Designing a minibinder for a DNA repair methyltransferase

The target is methylated-DNA--[protein]-cysteine S-methyltransferase from Secundilactobacillus malefermentans.

Target sequence: MQISLNQLTLPNFKLWIGVSKRGLVFVGAPNGAKDEINNFYDPATIDTTEISNLDVFKKWFVSYFAGRKSAMPPIDRTIGTDFQKRVWRTLEQVTYGTTVSYGELAEKMGQKTAARAVAHAVSHNPVMYLVPCHRVIKSDGKIGQYSAGPELKAALLKMESQGGELEWPSTTP

Starting binder sequence: QKEYSDEVAAKAYRALKRFFGPRFAAYARRYARRHSYDEFKRYIIRSYLDWREDFDDDDDFDLSEFQ

Predicted starting complex, target first:
């Protein structure tokens, strides 16, 4: 699989995205590092070839971080293990502004006893926002851990509950 | 006390990546660069306890990588 890695400039921050011939395979944190993708894919499969339909992806992220809906961009659904793909497909059913627990997500998959395995698959999601891993919370309602840090999860959940823009610092360490 | 070396960090990073996923491991590595080893260890322990609280299961994560 060959991945084109490009950086989107959004109104308040930048995003790295990785795209295959089939669609998105990676989305980074706001103002995240260029090499974040290397935690998911072999660097030898990644280049910076310009993505010809970049505006399709940019339009979705601009809308999403402004609290607005838009048409889904293409996502490469061939990545991951069979179990991961099932978890991520089920996770896509969790609608904007709502949340589920890890146990509830496992139950939606018909595998109630697999909540821990489901949580591992959720934490391995390479396509944040579109596959909404931030919408999975602890059974007691606390936000818990998030793969890109708990601050981003809290900001995303706040944005979605209020329907407004993402409140995010313009700088990164 | 255990030295915080590149070899120890690489071993800890692989354990975090396998258990918590690749994004968390990257975040934790940035945290470790800005904090003492004791602060980093406490952060990892807190993250693990938060994880375990939701699943009510026996501990599979080996913290020995951080000692």

All structures and binding effects described here are computed predictions, not measurements.

The first mutant changes the starting binder, our initial template, by Y13→H and F55→D. The calculation disfavors it. In the template, Y13 hydrogen-bonds to target N39, and the loop residue F55 rests against target Y102, A115, R116 and A119. The mutant has no reliable pose. Aspartate is probably a poor substitute for a ring on this partly nonpolar patch, though either swap could be responsible.

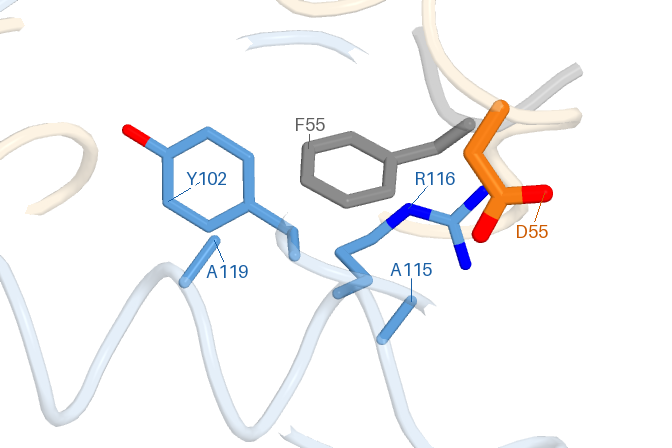
F55→D beside target Y102, A115, R116 and A119, with the old side chain gray, the new one orange and target residues blue. Here and below, any dashes link polar atoms that lie close in one sampled model; the discussion ignores those that don't recur across predictions.

With Y13→L, F19→I and D60→E, the predicted effect is neutral, and the template stays. L13 gives up the bond to target N39, I19 only grazes the target H120 that F19 packed against, and position 60 remains out of contact. New contacts, such as binder F20 against target Q145, may offset the losses.

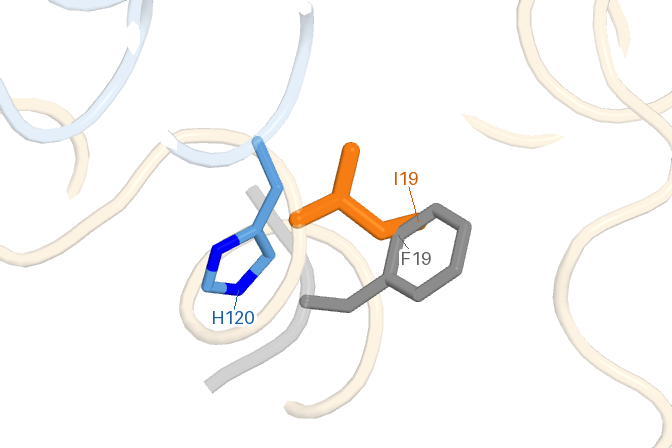
F19→I beside target H120.

The pair F24→R and F55→L is disfavored by the calculation. F24, in helix 2, had a backbone hydrogen bond to target S147, but the mutant cannot be placed with confidence. Leucine keeps position 55 hydrophobic, so either that patch prefers a ring or arginine is unwelcome at 24.

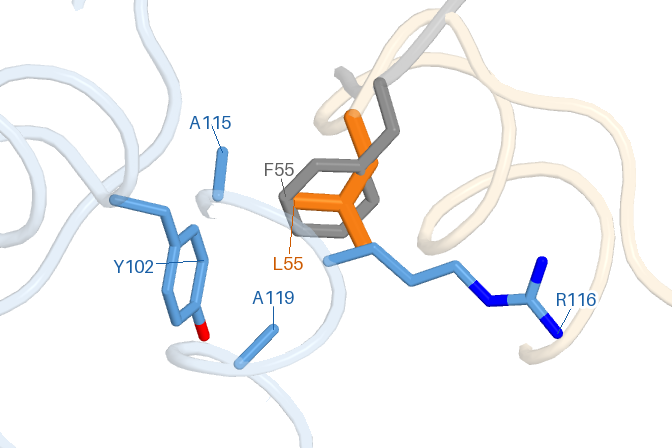
F55→L beside target Y102, A115, R116 and A119.

For L16→I, F24→A and D54→E, the predicted effect is strongly positive, and this mutant becomes the template. Position 16 has no lasting target contact before or after, and A24 only brushes target Y146 and S147. In helix 3, E54 keeps the aspartate's hydrogen bonds to target S139 and its packing on K138, and now packs against S139 too. The extra methylene may give the carboxylate a better reach, while alanine may ease crowding at 24.

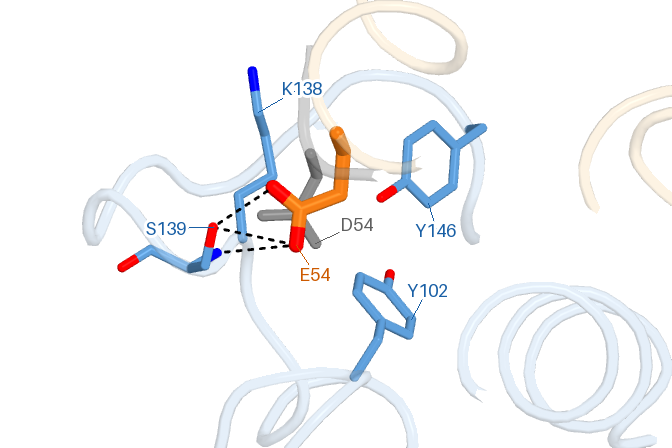
D54→E among target Y102, K138, S139 and Y146.

The calculation strongly disfavors F19→K, R30→K, S47→D and D57→M, and yields no dependable pose. In the template, F19 packs on target H120, S47 lies against target Q145, and D57 forms a salt bridge with target R116, while R30 is peripheral. Putting charges at two packing positions and removing one from an ion pair could each be costly.

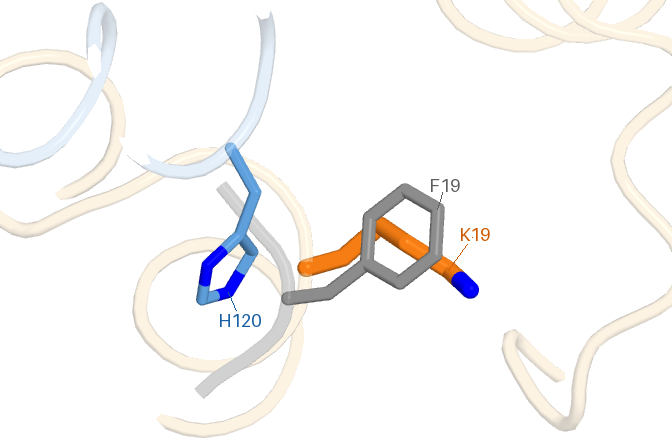
F19→K beside target H120.

R23→M with D50→S leaves the prediction essentially unchanged and is not kept. R23, in helix 2, hydrogen-bonds to the target backbone at V27, N125 and P126 and pairs with target E36. Methionine loses these links but packs more widely, adding target F26 to neighbors such as F40 and M128, and binder R30 takes over the salt bridge. S50 replaces a salt bridge to target K138 with a hydrogen bond. Losses and gains appear to balance.

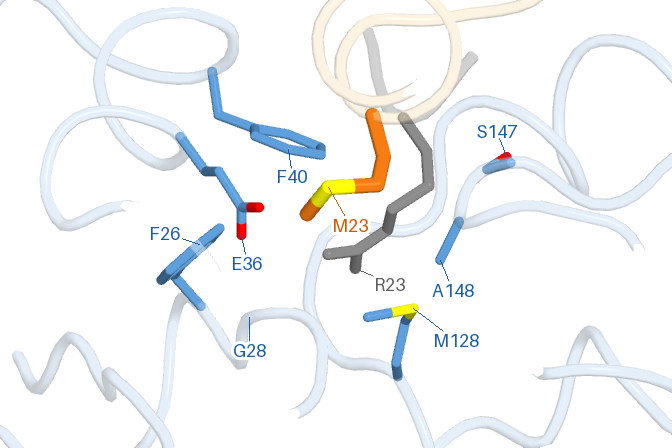
R23→M among target F26, G28, E36, F40, M128, S147 and A148.

Next come A26→K, R29→T, E54→L and D60→Q, whose predicted effect is strongly negative. No trustworthy pose emerges. Leucine cannot make the side-chain hydrogen bond that E54 offers target S139, and lysine may be too long where A26 sits against target E36. Positions 29 and 60 had little or no contact, making them less obvious suspects.

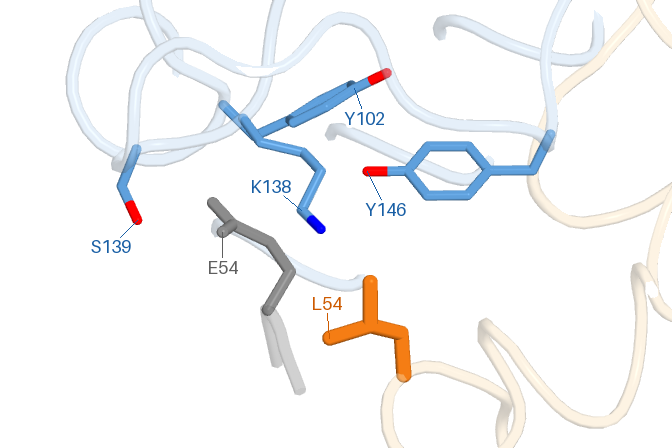
E54→L, with the mutant laid onto the template's pose, among target Y102, K138, S139 and Y146.

The mutant carrying Y27→F, S47→V, E53→L and D57→E is heavily disfavored by the calculation. Without its hydroxyl, F27 loses the hydrogen bond to target E151. L53 loses the salt bridge to target K138, and E57 touches target R116 without pairing with its charge. V47 still packs on target Q145. The combined loss of polar links is the likely cause.

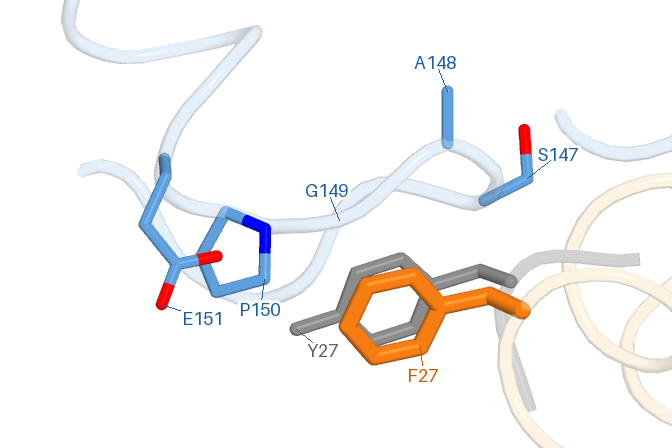
Y27→F beside target S147, A148, G149, P150 and E151.

A24→F and E54→D restore two starting residues, and the predicted effect is negative. F24 packs on target Q145 and Y146, but D54 keeps only its packing on target K138 and loses the hydrogen bonds to S139. Since I16 is still present, at least one of A24 and E54 evidently contributes to the earlier gain. More contact from a larger side chain does not guarantee a better prediction.

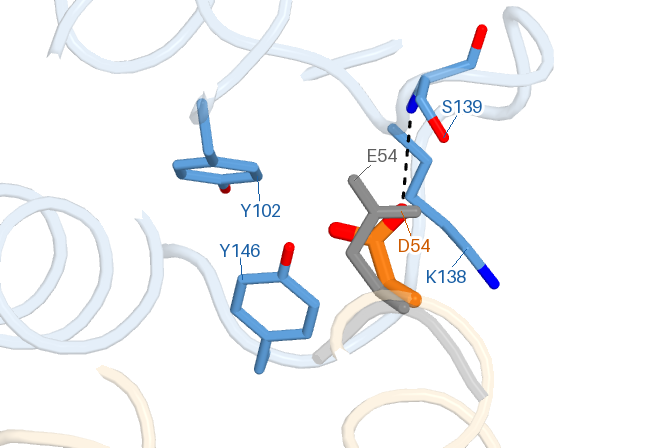
E54→D among target Y102, K138, S139 and Y146.

The calculation favors V8→G, S47→A, D50→S and E65→L, which together make the new template. Positions 8 and 65 stay clear of the target. In helix 3, A47 packs on target Q145 as serine did, and S50 again trades the salt bridge to target K138 for a hydrogen bond. Small, uncharged residues may fit this stretch well, but D50→S was already part of a neutral mutant, and the contacts do not single out a cause.

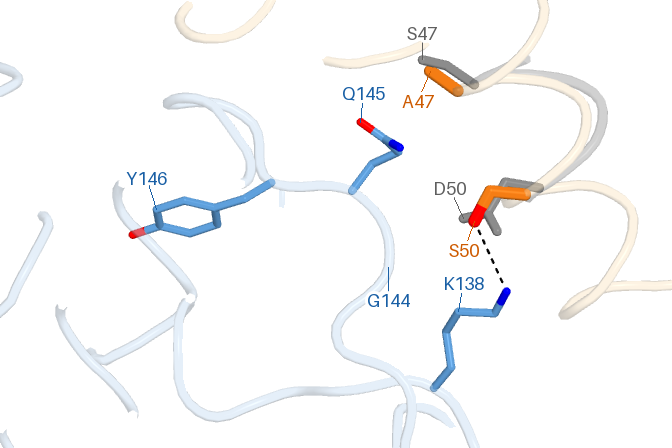
D50→S and S47→A beside target K138, G144, Q145 and Y146.

Y43→Q, S50→Q and D59→E have a negative predicted effect. Position 43 remains marginal, and Q50 leaves target K138 to bond with and pack on target Q145. E59 gains contacts with target R116 and H120, yet these do not rescue the mutant. Both aspartate and serine at 50 engaged K138, so losing that link may matter.

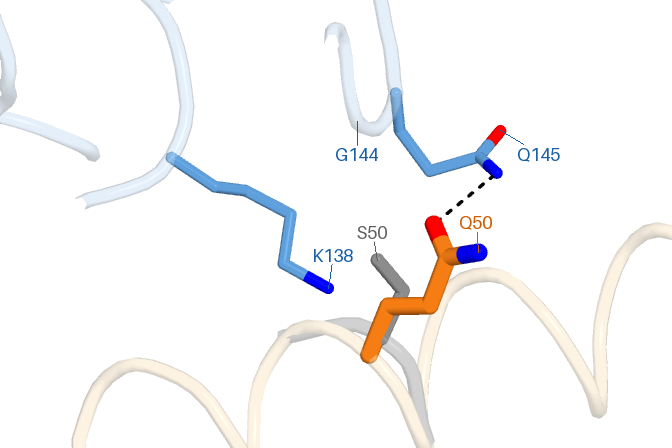
S50→Q beside target K138, G144 and Q145.

The calculation is indifferent to Y4→L, R23→M and A25→Y, so the template stands. Position 4 is away from the interface. M23 again exchanges polar bonds for packing, with binder R30 pairing with target E36. Y25 lies against target N39, which alanine scarcely reached, but the added contact brings no net predicted gain.

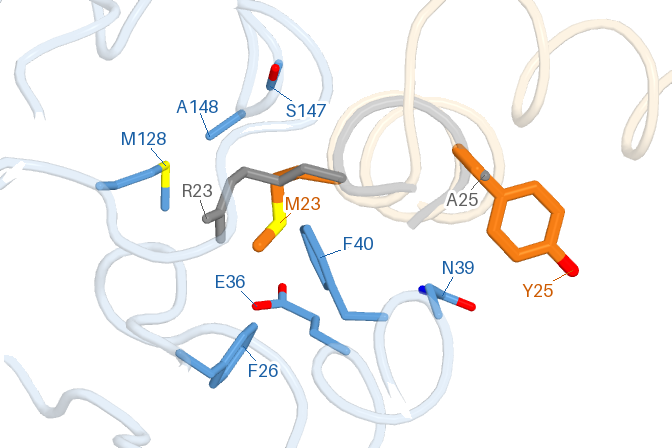
R23→M and A25→Y with target F26, E36, N39, F40, M128, S147 and A148.

For R14→A, R18→S and R23→M, the predicted effect is again neutral. In helix 1, position 14 has no stable target contact and position 18 only skims target H124, whichever residue is present. M23 occupies its pocket by target F26, F40 and M128. The two helix 1 arginines appear to contribute little.

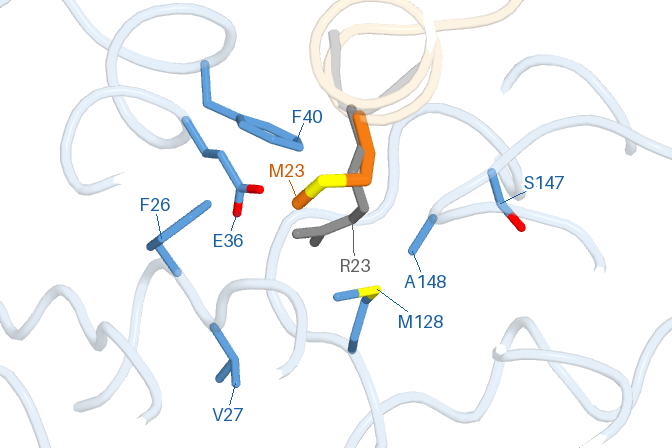
R23→M among target F26, V27, E36, F40, M128, S147 and A148.

Combining R18→S, R23→M and A25→Y is neither favored nor disfavored. The backbone of S18 now hydrogen-bonds to target H124, Y25 rests on target N39, and M23 packs much as before. These additions at the rim seem to count for little, and none is carried forward.

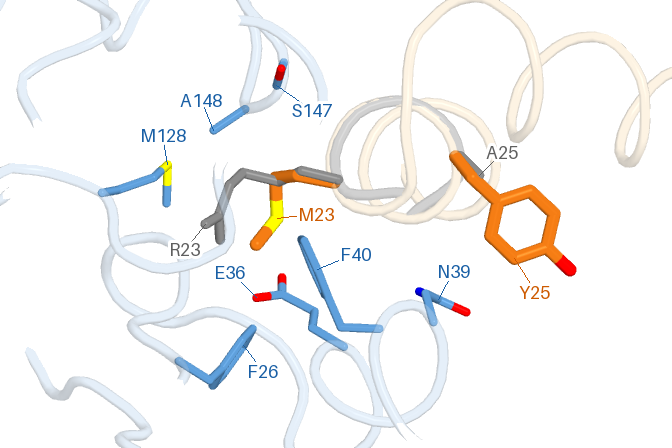
R23→M and A25→Y with target F26, E36, N39, F40, M128, S147 and A148.

R23→M with D56→P is favored by the calculation and becomes the template. M23 makes its familiar nonpolar contacts, and P56, like the aspartate, has no lasting target contact. Binder R30 pairs with target E36, the S50 backbone bonds to target K138 and D58 bonds to target H120, while W51 loses its packing on target R116. Because the other mutants with M23 were neutral, proline is the likelier source of the gain, perhaps by stiffening the loop that carries F55 and D58. It is not tested alone, however.

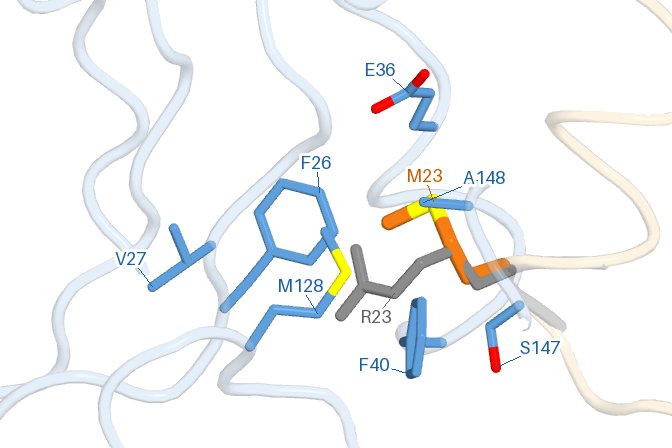
R23→M among target F26, V27, E36, F40, M128, S147 and A148.

D6→P and E53→D make no appreciable difference to the prediction and are not kept. Position 6 lies off the interface. D53 preserves both the salt bridge to target K138 and the closeness to the like-charged target D140, suggesting that charge matters more than length here.

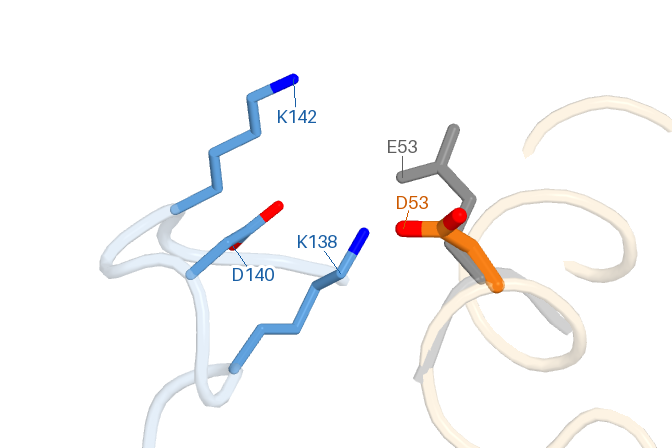
E53→D beside target K138, D140 and K142.

The predicted effect of G21→D, Y27→W, R30→F and F55→Y is sharply negative, and the pose becomes uncertain. G21 sits in a turn near target S123 and H124, where a side chain may not fit. Tryptophan lacks the hydroxyl that Y27 offers target E151, phenylalanine cannot replace the salt bridge from R30 to target E36, and Y55 adds a polar group at a packing site. Any of these could contribute.

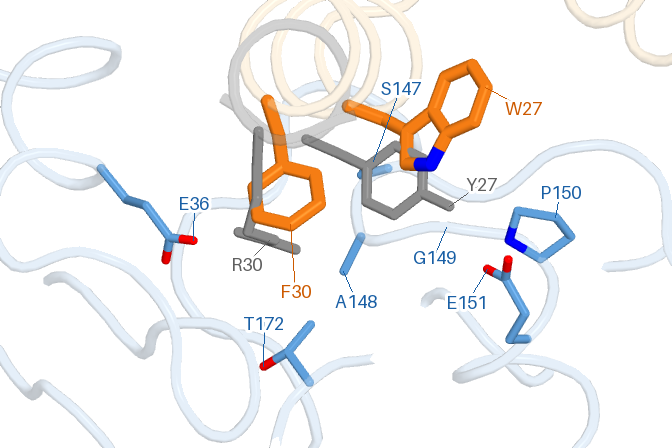
Y27→W and R30→F, with the mutant laid onto the template's pose, near target E36, S147, A148, G149, P150, E151 and T172.

F20→L, R34→N, W51→Y and D58→H are strongly disfavored by the calculation. L20 loses the backbone hydrogen bond to target S123, and N34 no longer reaches target P173. Y51 bonds to target R116 but gives up tryptophan's packing on target A119 and H120. H58 loses the salt bridge to R116, and both it and binder F19 lose their links to H120. The grip on this target helix seems to loosen from several sides.

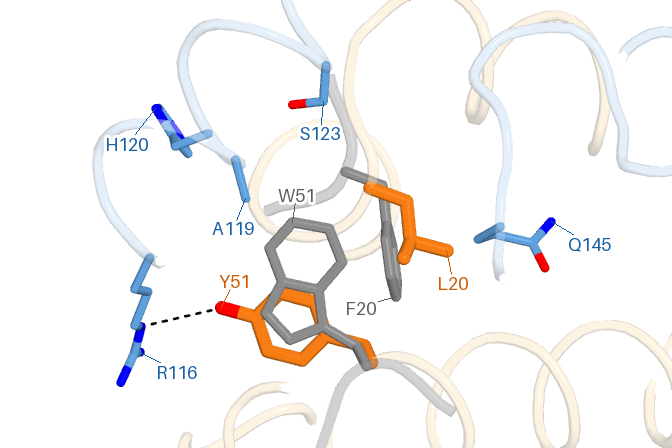
W51→Y and F20→L with target R116, A119, H120, S123 and Q145.

With A25→Y and R46→A, the predicted effect is neutral, and the template is retained. Y25 once more packs on target N39, while position 46 stays out of contact. Binder A26 loses its packing on target E36 and the contacts of D58 shift. As before, a ring at 25 brings no evident benefit.

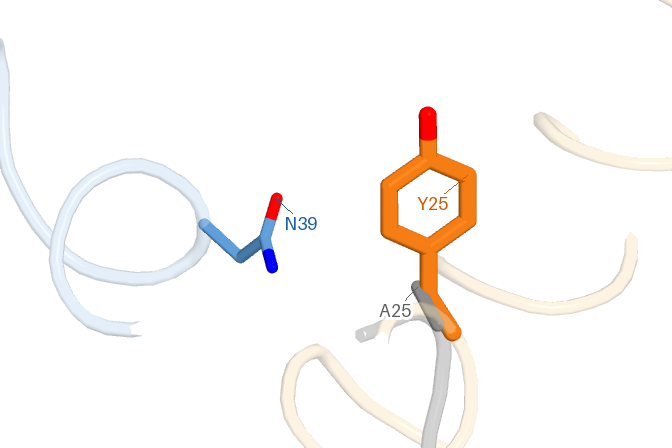
A25→Y beside target N39.

The best design is this template, which the calculation strongly favors over the start. It carries V8→G, L16→I, R23→M, F24→A, S47→A, D50→S, D54→E, D56→P and E65→L, and its interface is predicted with confidence.

Final binder sequence: QKEYSDEGAAKAYRAIKRFFGPMAAAYARRYARRHSYDEFKRYIIRAYLSWREEFPDDDDFDLSLFQ

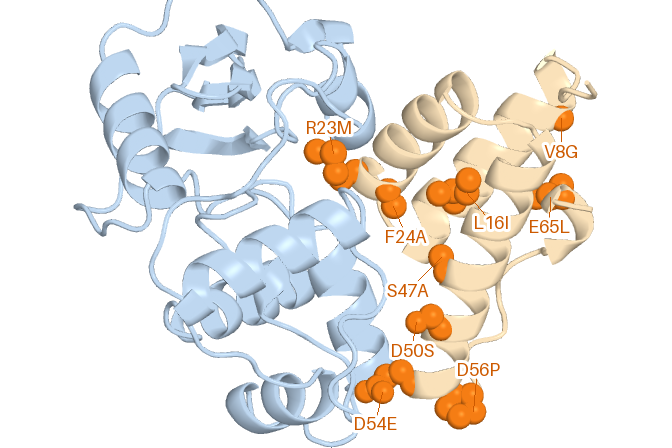
The whole final complex, with the target pale blue, the binder pale orange and side chains that differ from the start as orange spheres.

The predictions favor a binder that covers the target helix from A115 to H124 with aromatic side chains, notably F55 and W51, supported by F19 and F20, with a nearby acid such as D58 for target R116. Around target K138 and S139, they favor glutamate at 54, either acid at 53 and serine at 50, with alanine at 47 nearby. In helix 2, they accept methionine or arginine at 23 in the pocket by target F40 and M128. The preferred combination adds alanine at 24, tyrosine at 27 for target E151 and, alongside M23, arginine at 30 for target E36. Proline at 56 may help by shaping the loop.

The predictions argue against replacing F55, Y27 or W51, even with similar residues, and against removing the acids at 53 and 54 or lengthening 50 to glutamine. Extra bulk at 25 earns nothing. Because the swaps come in groups, these preferences are inferences about combinations, and less certain for any single position.